The target was a bacterial four helix bundle protein.

Target sequence: MPGQALEKRTKAFAVRVIRFVESLSLSRAMESVRVQLIRAATSIGANYREANRAESKKDFLHKVSIVGKEASETFYWLELMDALGLGDSAERMALIQECNESVAIFTRIGRTLKTRLSRSRSRLGLGRGRRKERSSDRGTQTQP

Starting binder sequence: MEEEEKLSKEALILYEFVFAYVENFPDADEGEIEELLEELAKSFGNITPEEVEIIKRLVLESR

This is the structural model for those sequences.
Amino acid sequence: MPGQALEKRTKAFAVRVIRFVESLSLSRAMESVRVQLIRAATSIGANYREANRAESKKDFLHKVSIVGKEASETFYWLELMDALGLGDSAERMALIQECNESVAIFTRIGRTLKTRLSRSRSRLGLGRGRRKERSSDRGTQTQP
Amino acid sequence: MEEEEKLSKEALILYEFVFAYVENFPDADEGEIEELLEELAKSFGNITPEEVEIIKRLVLESR
């Protein structure tokens, strides 16, 4: 069995985010941001584990795409924390960097899977694979 | 696995992902697995050709 590097990494990230957020004294107005950040951060690993139990290639792509979406949302919440100067600066920066790497990883995986699925469907006459190439070439969310 | 220890952190992620893909879709043929691995490695951008060969061998031999 190969190592569970990505499952372990996404779990470790979620734990680190939770500890960071729990160390903060946040106003009531900021409580929803805390809840959203924790929800999004924990969803990265949870959805990745669900992808590893997918029953079809389409389901697999769907779950991987959700992981990427949750990573991007987590990145946004961390950027808000940074803009507000919340918490320990070094830990916040480390979380932002780790989150950005997760965005890049899952975006690359998702884009590759989408292209392959569209190519397979086009060969069978089922899809519109070539039509989608232009929108996915931006890849701006994968840049650090 | 000792070859696994030669892989960078990014390559280990790629290996884990491709291994999971193959476990989920055991009917995927060797050509499909190789193409997926090569396309992902290119997309990652920091996976060496040696790492690609190690991953390919590990995944295909586990079948």
């Amino acid at each position: 069995m190969p190592g569970q590097a990505l499952e372990k990494r996404t779990k470790a990230f979620a734990v680190r985010v939770i500890r960071f957020v729990e160390s903060l004294s946040l106003s009531r107005a900021m409580e929803s941001v805390r809840v959203q950040l924790i929800r999004a951060a924990t969803s990265i690993g949870a959805n990745y584990r669900e992808a590893n139990r997918a029953e079809s290639k389409k389901d697999f792509l769907h779950k991987v795409s959700i992981v990427g979406k949750e990573a991007s949302e987590t990145f946004y919440w961390l950027e808000l924390m940074d803009a507000l100067g919340l918490g320990d600066s070094a830990e916040r920066m480390a979380l932002i960097q780790e989150c950005n790497e997760s965005v890049a990883i899952f975006t690359r995986i998702g884009r590759t899977l989408k292209t392959r699925l569209s190519r397979s469907r086009s060969r069978l006459g089922l899809g519109r694979g070539r039509r989608k190439e232009r929108s996915s070439d931006r890849g701006t969310q994968t840049q650090p | 696995m000792e070859e696994e220890e030669k892989l960078s952190k990014e390559a280990l992620i790629l290996y884990e992902f491709v291994f999971a893909y193959v476990e989920n879709f055991p009917d995927a043929d060797e050509g499909e697995i190789e193409e997926l691995l090569e396309e992902l490695a290119k997309s990652f951008g920091n996976i060496t050709p040696e790492e690609v060969e190690i991953i390919k061998r590990l995944v295909l031999e586990s079948r």

Binding was never measured, and every structure and outcome described here is a computed prediction.

The first design swapped binder Gly45 to Pro and ranked worse than the starting sequence, which remained the working design. This loop glycine had no lasting contact with the target, and proline only grazed target Arg108. New polar contacts formed elsewhere, but binder Glu16 lost its hydrogen bonds to the backbone of target Ala5 and Leu6. Proline restricts the backbone, so a stiffer loop may have shifted how the binder sat.

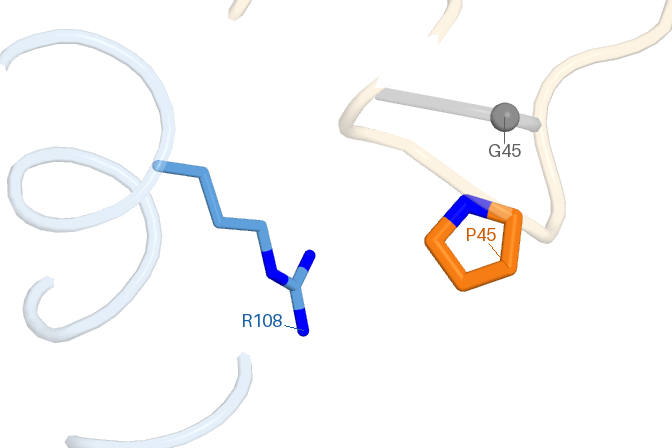
Binder Gly45 to Pro beside target Arg108, with the old side chain in gray, the new one in orange and the target in blue. Dashes in these pictures mark polar contacts in a single prediction; the text counts only contacts that most of the models share.

Swapping binder Tyr15 to Ile and Phe25 to Gln gave a design that ranked far worse. Tyr15, in helix 2, had rested against target Pro2, while Phe25, in the following loop, had covered target Ser56, Lys57 and Phe60. The variant could not be placed reliably on the target, plausibly because one or both aromatic contacts were needed.

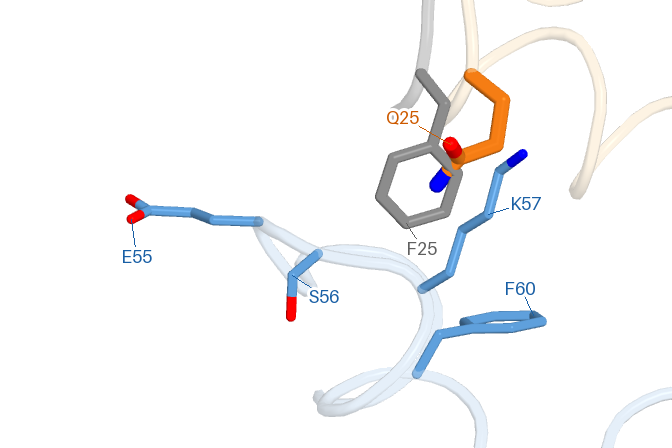
Binder Phe25 to Gln, with target Glu55, Ser56, Lys57 and Phe60.

A design combining binder Phe17 to Leu with Glu39 to Trp ranked far worse. From helix 2, Phe17 had reached a hydrophobic patch formed by target Phe60, Ile109 and Leu113, and from helix 3, Glu39 had made salt bridges with target Arg116 and Arg119. No dependable arrangement emerged, so the smaller hydrophobic side chain, the missing charge or both could have been responsible.

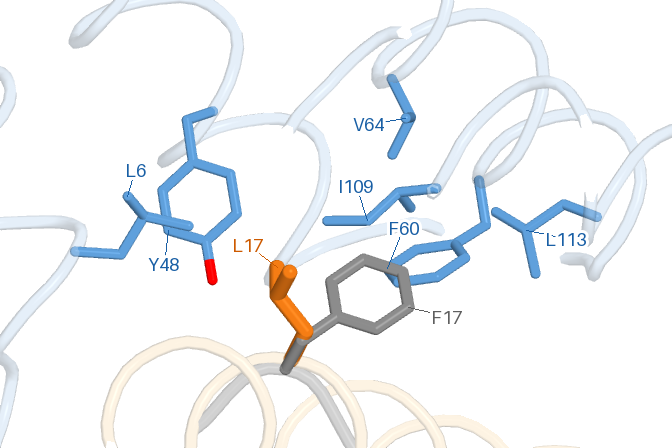
Binder Phe17 to Leu, overlaid on the earlier design's pose, among target residues including Phe60, Ile109 and Leu113.

With binder Phe19 to Tyr, Asn24 to Arg and Ser43 to Glu, the next design ranked better and became the working design. Tyr19 kept the contacts with target Met1 and Pro2. At the end of helix 2, Asn24 had hydrogen bonded to the backbone of target Ala51 and Asn52, whereas the longer arginine lay along target Asn52, Arg53 and Ala54 and bonded to the Ala54 backbone. In helix 3, Glu43 replaced a backbone hydrogen bond to target Arg108 with packing against it and a salt bridge to target Arg111. Binder Glu10 also paired with target Arg108. Added acid probably suited this basic surface, although no swap was tested alone.

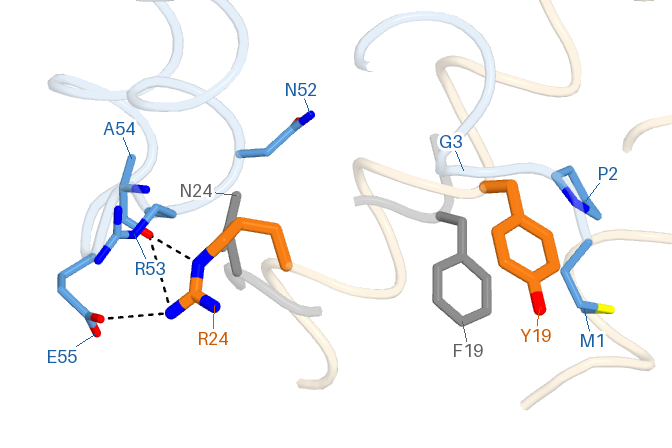
Binder Asn24 to Arg and Phe19 to Tyr, with target Met1 through Gly3 and Asn52 through Glu55.

Binder Ala20 to Thr, Leu40 to Asn and Glu43 to Ser together ranked far worse than the new working design. Thr20 met target Asn52 and Phe60, where alanine had made only glancing contacts. However, Asn40 exchanged leucine's packing against target Ile109 and Thr112 for a hydrogen bond to that threonine, and Ser43 gave up the salt bridge to target Arg111. The new contacts apparently did not repay these hydrophobic and electrostatic losses.

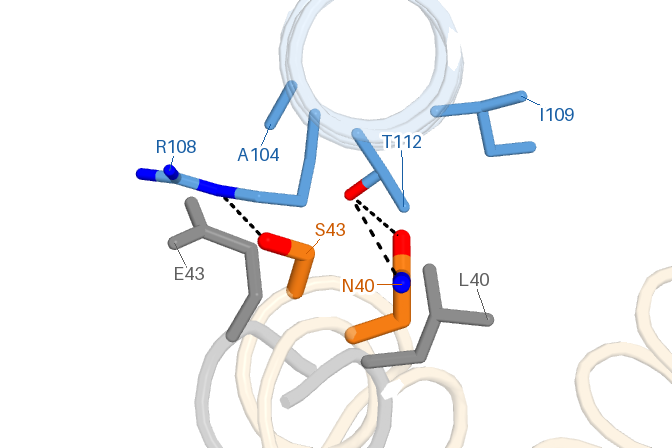
Binder Glu43 to Ser and Leu40 to Asn near target Arg108, Ile109 and Thr112, with the old binder overlaid on the new pose.

The single swap of binder Glu39 to Ile ranked far worse. Isoleucine lay against target Thr112 and Arg116 but could not reproduce the salt bridges to target Arg116 and Arg119, and binder Leu36 also lost its contact with target Arg116. This suggested that the position depended on charge more than on packing.

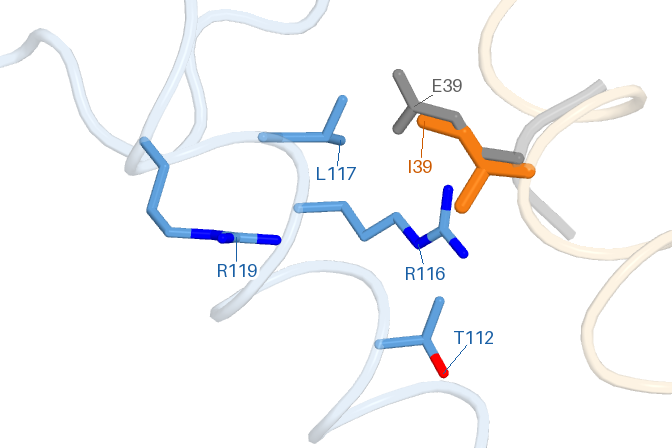
Binder Glu39 to Ile, with target Thr112, Arg116, Leu117 and Arg119.

Changing binder Glu39 to Tyr ranked far worse as well. The ring met target Thr112 and Arg116, as isoleucine had, and the salt bridges again disappeared. Aromatic rings can interact favorably with arginine, but here that seemed a poor substitute for a carboxylate.

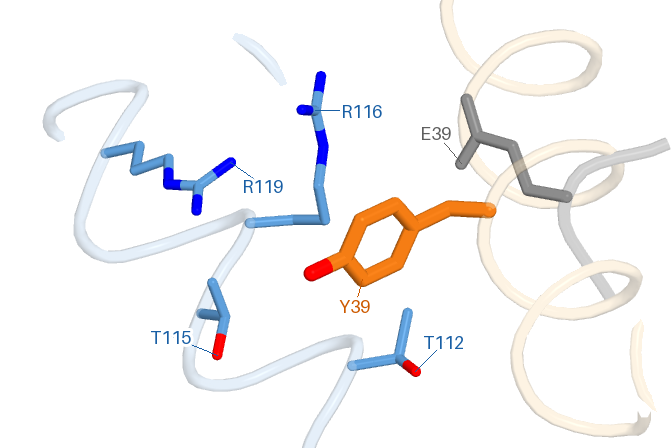
Binder Glu39 to Tyr, with target Thr112, Thr115, Arg116 and Arg119.

The next design carried binder Tyr21 to Trp, Phe25 to Asp and Glu35 to Trp, and its rank was essentially unchanged, so it was not kept. Trp21 retained target Phe60 and extended to target Lys57, Leu113 and Leu117. Asp25 left target Ser56 and Phe60 but formed a salt bridge with target Lys57, while Trp35 traded a salt bridge with target Arg116 for packing against it. Gains and losses may have canceled, with the larger ring at position 21 perhaps making up for the one removed at 25.

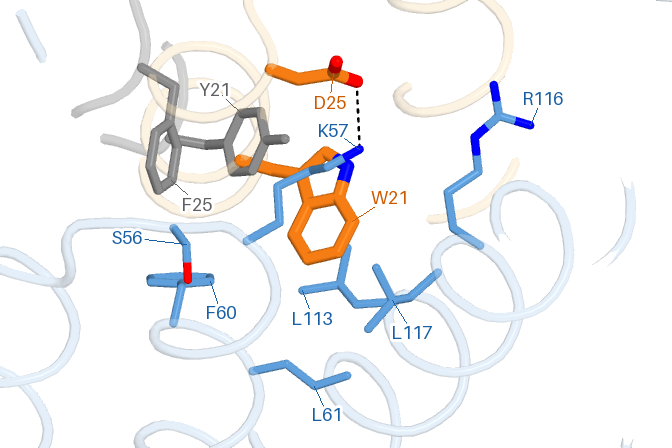
Binder Tyr21 to Trp and Phe25 to Asp, with target residues including Lys57, Phe60, Leu113 and Leu117.

Swapping binder Ile13 to Asn, Gly45 to Pro and Leu60 to Phe ranked far worse. In helix 2, Asn13 stayed against target Ile105 and added a hydrogen bond to target Arg9. Pro45 only brushed target Arg108, and binder position 60, in helix 4, had no persistent target contact either way. Binder Phe44 also lost target Ile109. A polar group on a hydrophobic surface may have compounded the cost already seen for the proline.

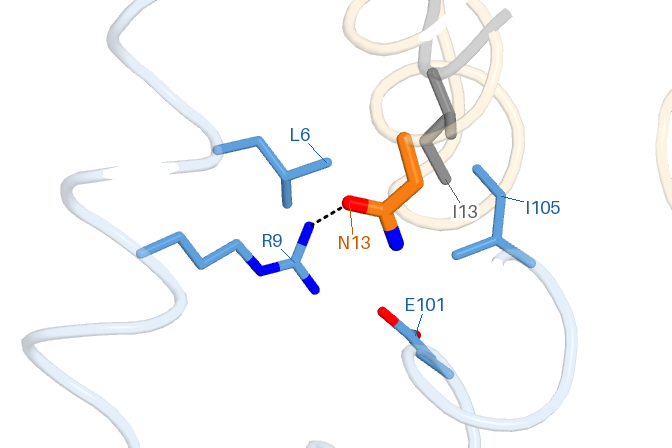
Binder Ile13 to Asn, with target Leu6, Arg9, Glu101 and Ile105.

Binder Glu39 to Asp, made alone, ranked better and was carried into the working design. Aspartate preserved the packing against target Arg116 and the salt bridges to target Arg116 and Arg119, while binder Glu35 gained a salt bridge to target Arg123. Set beside the uncharged replacements, this pointed to a need for negative charge at position 39. The shorter side chain may have let helix 3 settle more comfortably along the arginines.

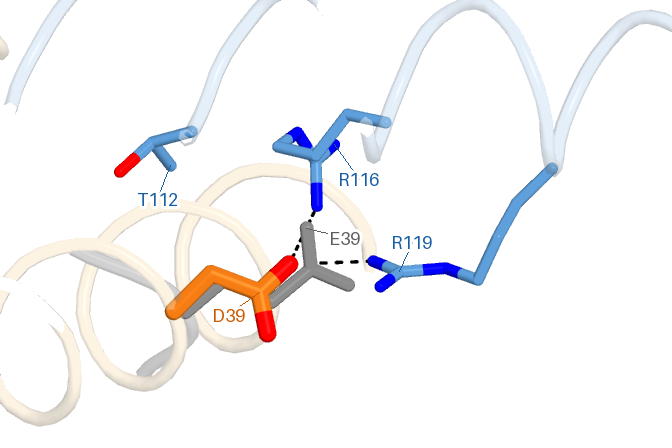
Binder Glu39 to Asp, with target Thr112, Arg116 and Arg119.

A design with binder Lys9 to Leu, Tyr19 to Pro and Phe44 to Leu ranked far worse. Leu9 exchanged a salt bridge with target Glu101 for contacts with target Ala104, Ile105 and Arg108. Leu44 still met target Arg108 but no longer reached Ile109. Although Pro19 stayed against target Pro2, proline cannot donate a backbone hydrogen bond and may have strained helix 2. Any of these changes could have contributed.

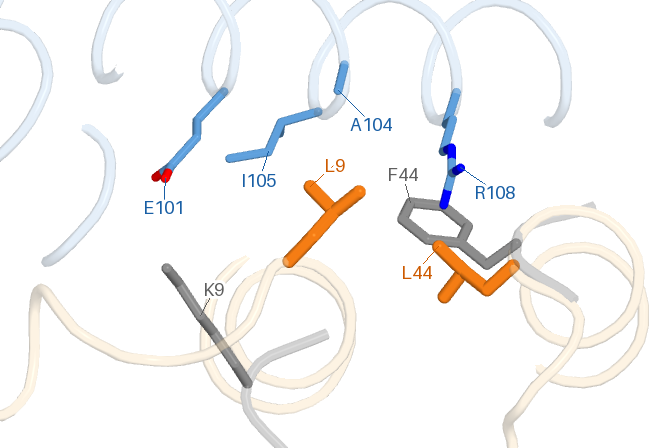
Binder Lys9 to Leu and Phe44 to Leu near target Glu101, Ala104, Ile105 and Arg108, with the old binder overlaid on the new pose.

Pairing binder Glu32 to Gln with Glu43 to Trp ranked far worse. These helix 3 glutamates had formed salt bridges with target Lys57 and Arg111, respectively. The variant's placement was too uncertain for its contacts to be read, but the result was consistent with this basic surface favoring an acidic partner.

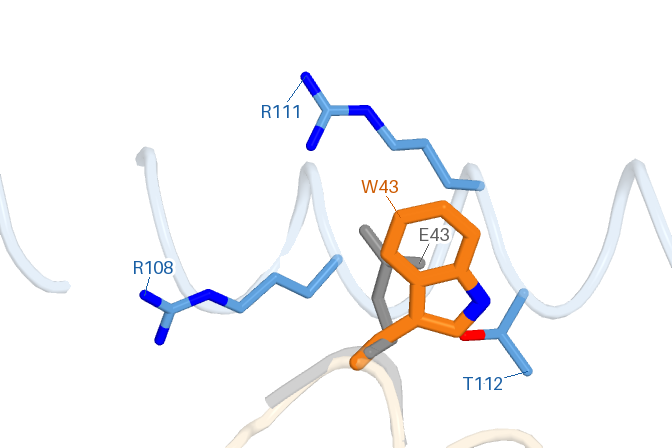
Binder Glu43 to Trp, overlaid on the earlier design's pose, with target Arg108, Arg111 and Thr112.

Tested by itself, binder Lys9 to Leu ranked worse. The lysine, early in helix 2, had sat near the like charge of target Arg9 but paired with target Glu101. This time leucine found no stable partner, so the salt bridge was probably worth more than any repulsion relieved.

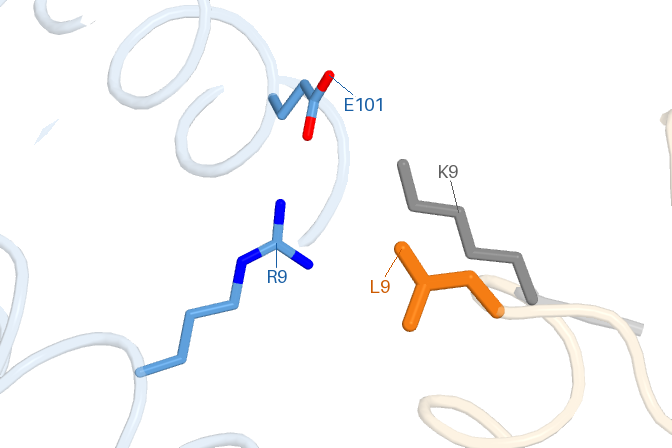
Binder Lys9 to Leu, with target Arg9 and Glu101.

The combination of binder Glu10 to Tyr, Ile13 to Phe and Tyr21 to Asp ranked far worse. Tyr10 lay against target Glu101 and Ile105 in place of the salt bridge to target Arg108, and Phe13 added target Leu6 and Arg9 to the existing Ile105 contact. Asp21 lost the tyrosine's hold on target Lys57 and Phe60, and binder Glu32 no longer paired with that lysine. Extra aromatic contact at one end of helix 2 seemingly could not offset these losses.

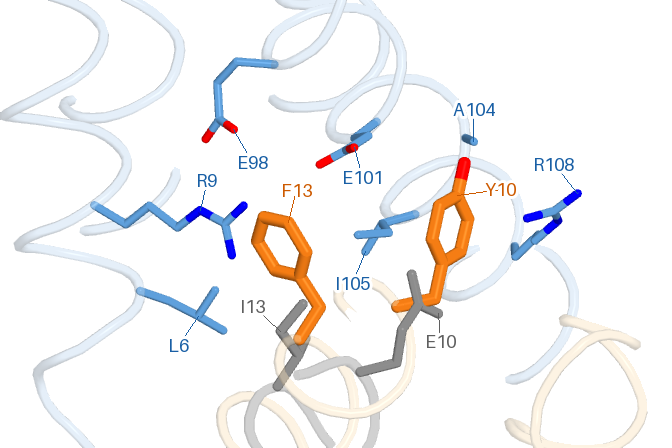
Binder Ile13 to Phe and Glu10 to Tyr, with target residues including Leu6, Arg9, Glu101, Ile105 and Arg108.

When binder Glu16 to Tyr was combined with Asp29 to Thr, the design ranked better and replaced the working design. In the middle of helix 2, Tyr16 kept the glutamate's contacts with target Pro2 and Ala5 and added target Leu6. Binder Phe17 gained target Tyr48, although binder Glu35 lost its salt bridge to target Arg123. Loop position 29 made no lasting target contact before or after. An aromatic ring plausibly suited this largely nonpolar patch, but an indirect contribution from Thr29 could not be excluded.

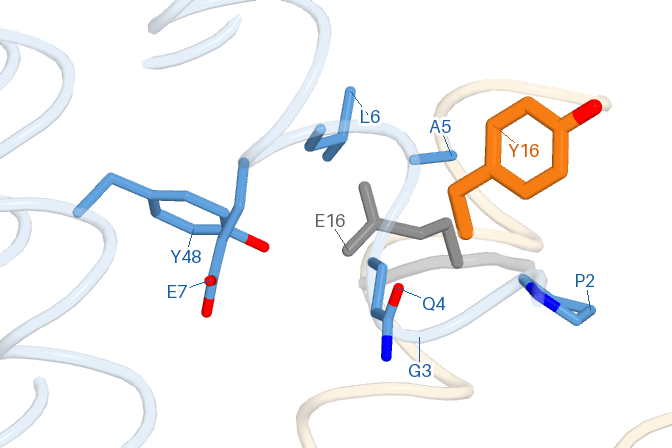
Binder Glu16 to Tyr, with target Pro2 through Glu7 and Tyr48.

Binder Arg24 to Gln, Phe25 to Tyr and Glu35 to Tyr produced a design that ranked far worse. Arg24 had engaged target Asn52 through Ala54, and Phe25 target Ser56, Lys57 and Phe60, whereas Glu35 had only skimmed target Arg116 and Arg123. No trustworthy complex was predicted, which left the cause open, though disturbing the adjacent contacts at positions 24 and 25 was a reasonable suspect.

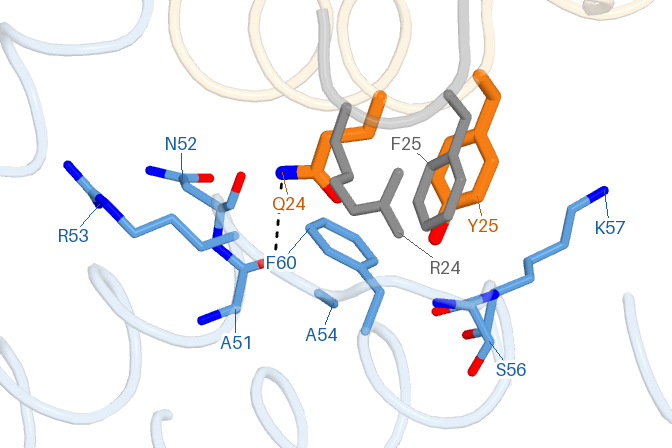
Binder Arg24 to Gln and Phe25 to Tyr, with target residues including Asn52, Arg53, Ala54, Lys57 and Phe60.

Swapping binder Ile13 to Leu, Phe25 to Trp and Phe44 to Met ranked far worse. Leu13 kept target Ile105 and added Arg9, but Trp25 lost target Ser56, and Met44 held only target Arg108 where phenylalanine had also covered Ile105 and Ile109. Binder Arg24 slipped from target Asn52 and Arg53, and binder Glu10 lost its salt bridge. Since all the swaps preserved hydrophobic character, side chain shape probably mattered.

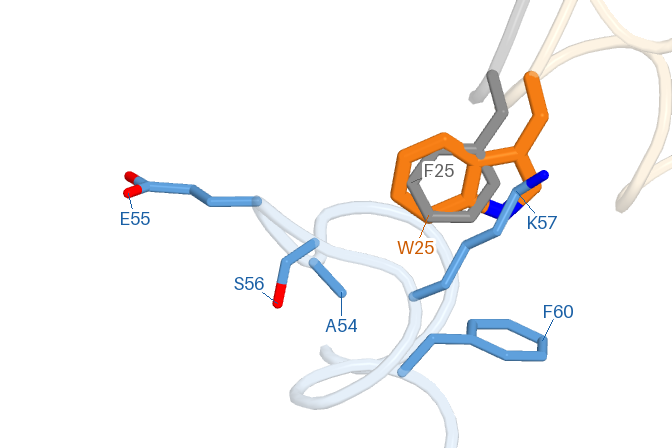
Binder Phe25 to Trp, with target Ala54 through Lys57 and Phe60.

A design bearing binder Lys9 to Gly, Glu32 to Arg and Phe44 to Trp ranked far worse. It had no reliable position on the target, so only the old contacts offered clues. Glycine removed the partner of target Glu101 and may have loosened helix 2, arginine put a positive charge where target Lys57 had found an acid, and tryptophan may have been too bulky beside target Ile105, Arg108 and Ile109.

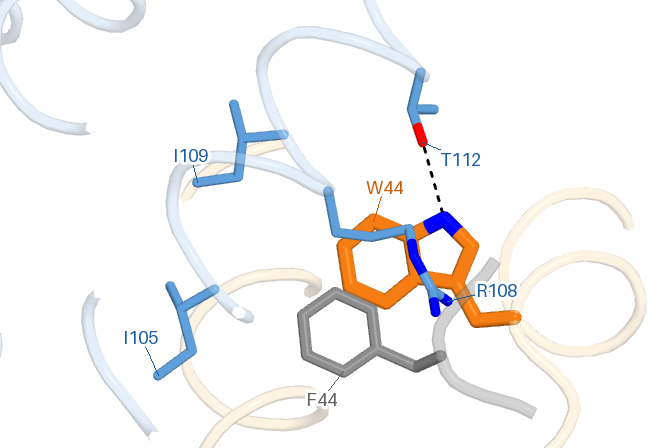
Binder Phe44 to Trp, with target Ile105, Arg108, Ile109 and Thr112.

The best design overall carried binder Glu16 to Tyr, Phe19 to Tyr, Asn24 to Arg, Asp29 to Thr, Glu39 to Asp and Ser43 to Glu. It ranked far better than the start, and its interface was predicted with confidence.

Final binder sequence: MEEEEKLSKEALILYYFVYAYVERFPDATEGEIEELLEDLAKEFGNITPEEVEIIKRLVLESR

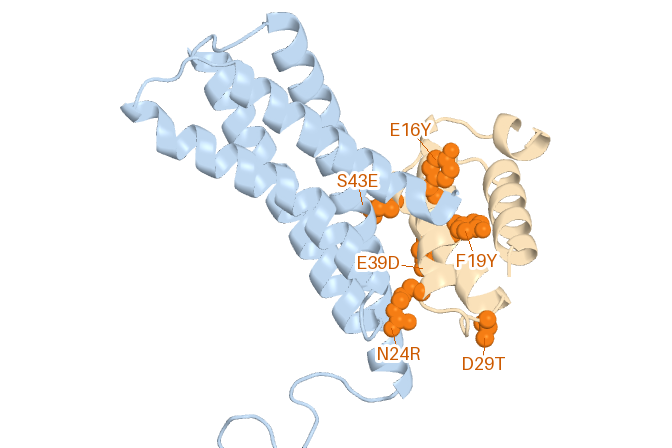
The whole final complex, with the target in pale blue, the binder in pale orange and the side chains that differ from the start as orange spheres.

Taken together, the predictions favored a binder with a hydrophobic center bordered by complementary charges. Binder Ile13, Phe17, Leu40 and Phe44 covered the surface around target Ile105 and Ile109, while binder Phe17, Tyr21 and Phe25 gathered around target Phe60. Binder tyrosines at 15, 16 and 19 lay on the target's N-terminal segment, and binder Arg24 ran along target Asn52 through Ala54. These preferences were tentative, because they rested on swaps made in groups. The clearest requirement was an acid at binder position 39, preferably Asp, facing target Arg116 and Arg119. A single swap also supported binder Lys9 opposite target Glu101, and binder Glu10, Glu32 and Glu43 completed the border by pairing with target Arg108, Lys57 and Arg111, respectively.

The predictions disfavored uncharged residues at binder position 39, leucine at 9 and proline in place of loop Gly45. They also generally disfavored combinations that removed the other acids, made the hydrophobic center polar or reshaped its phenylalanines, although Asp25 was tolerated alongside Trp21 and Trp35. Additional contact alone seldom improved the predicted interface when it came at the expense of an existing salt bridge or a well fitted hydrophobic side chain.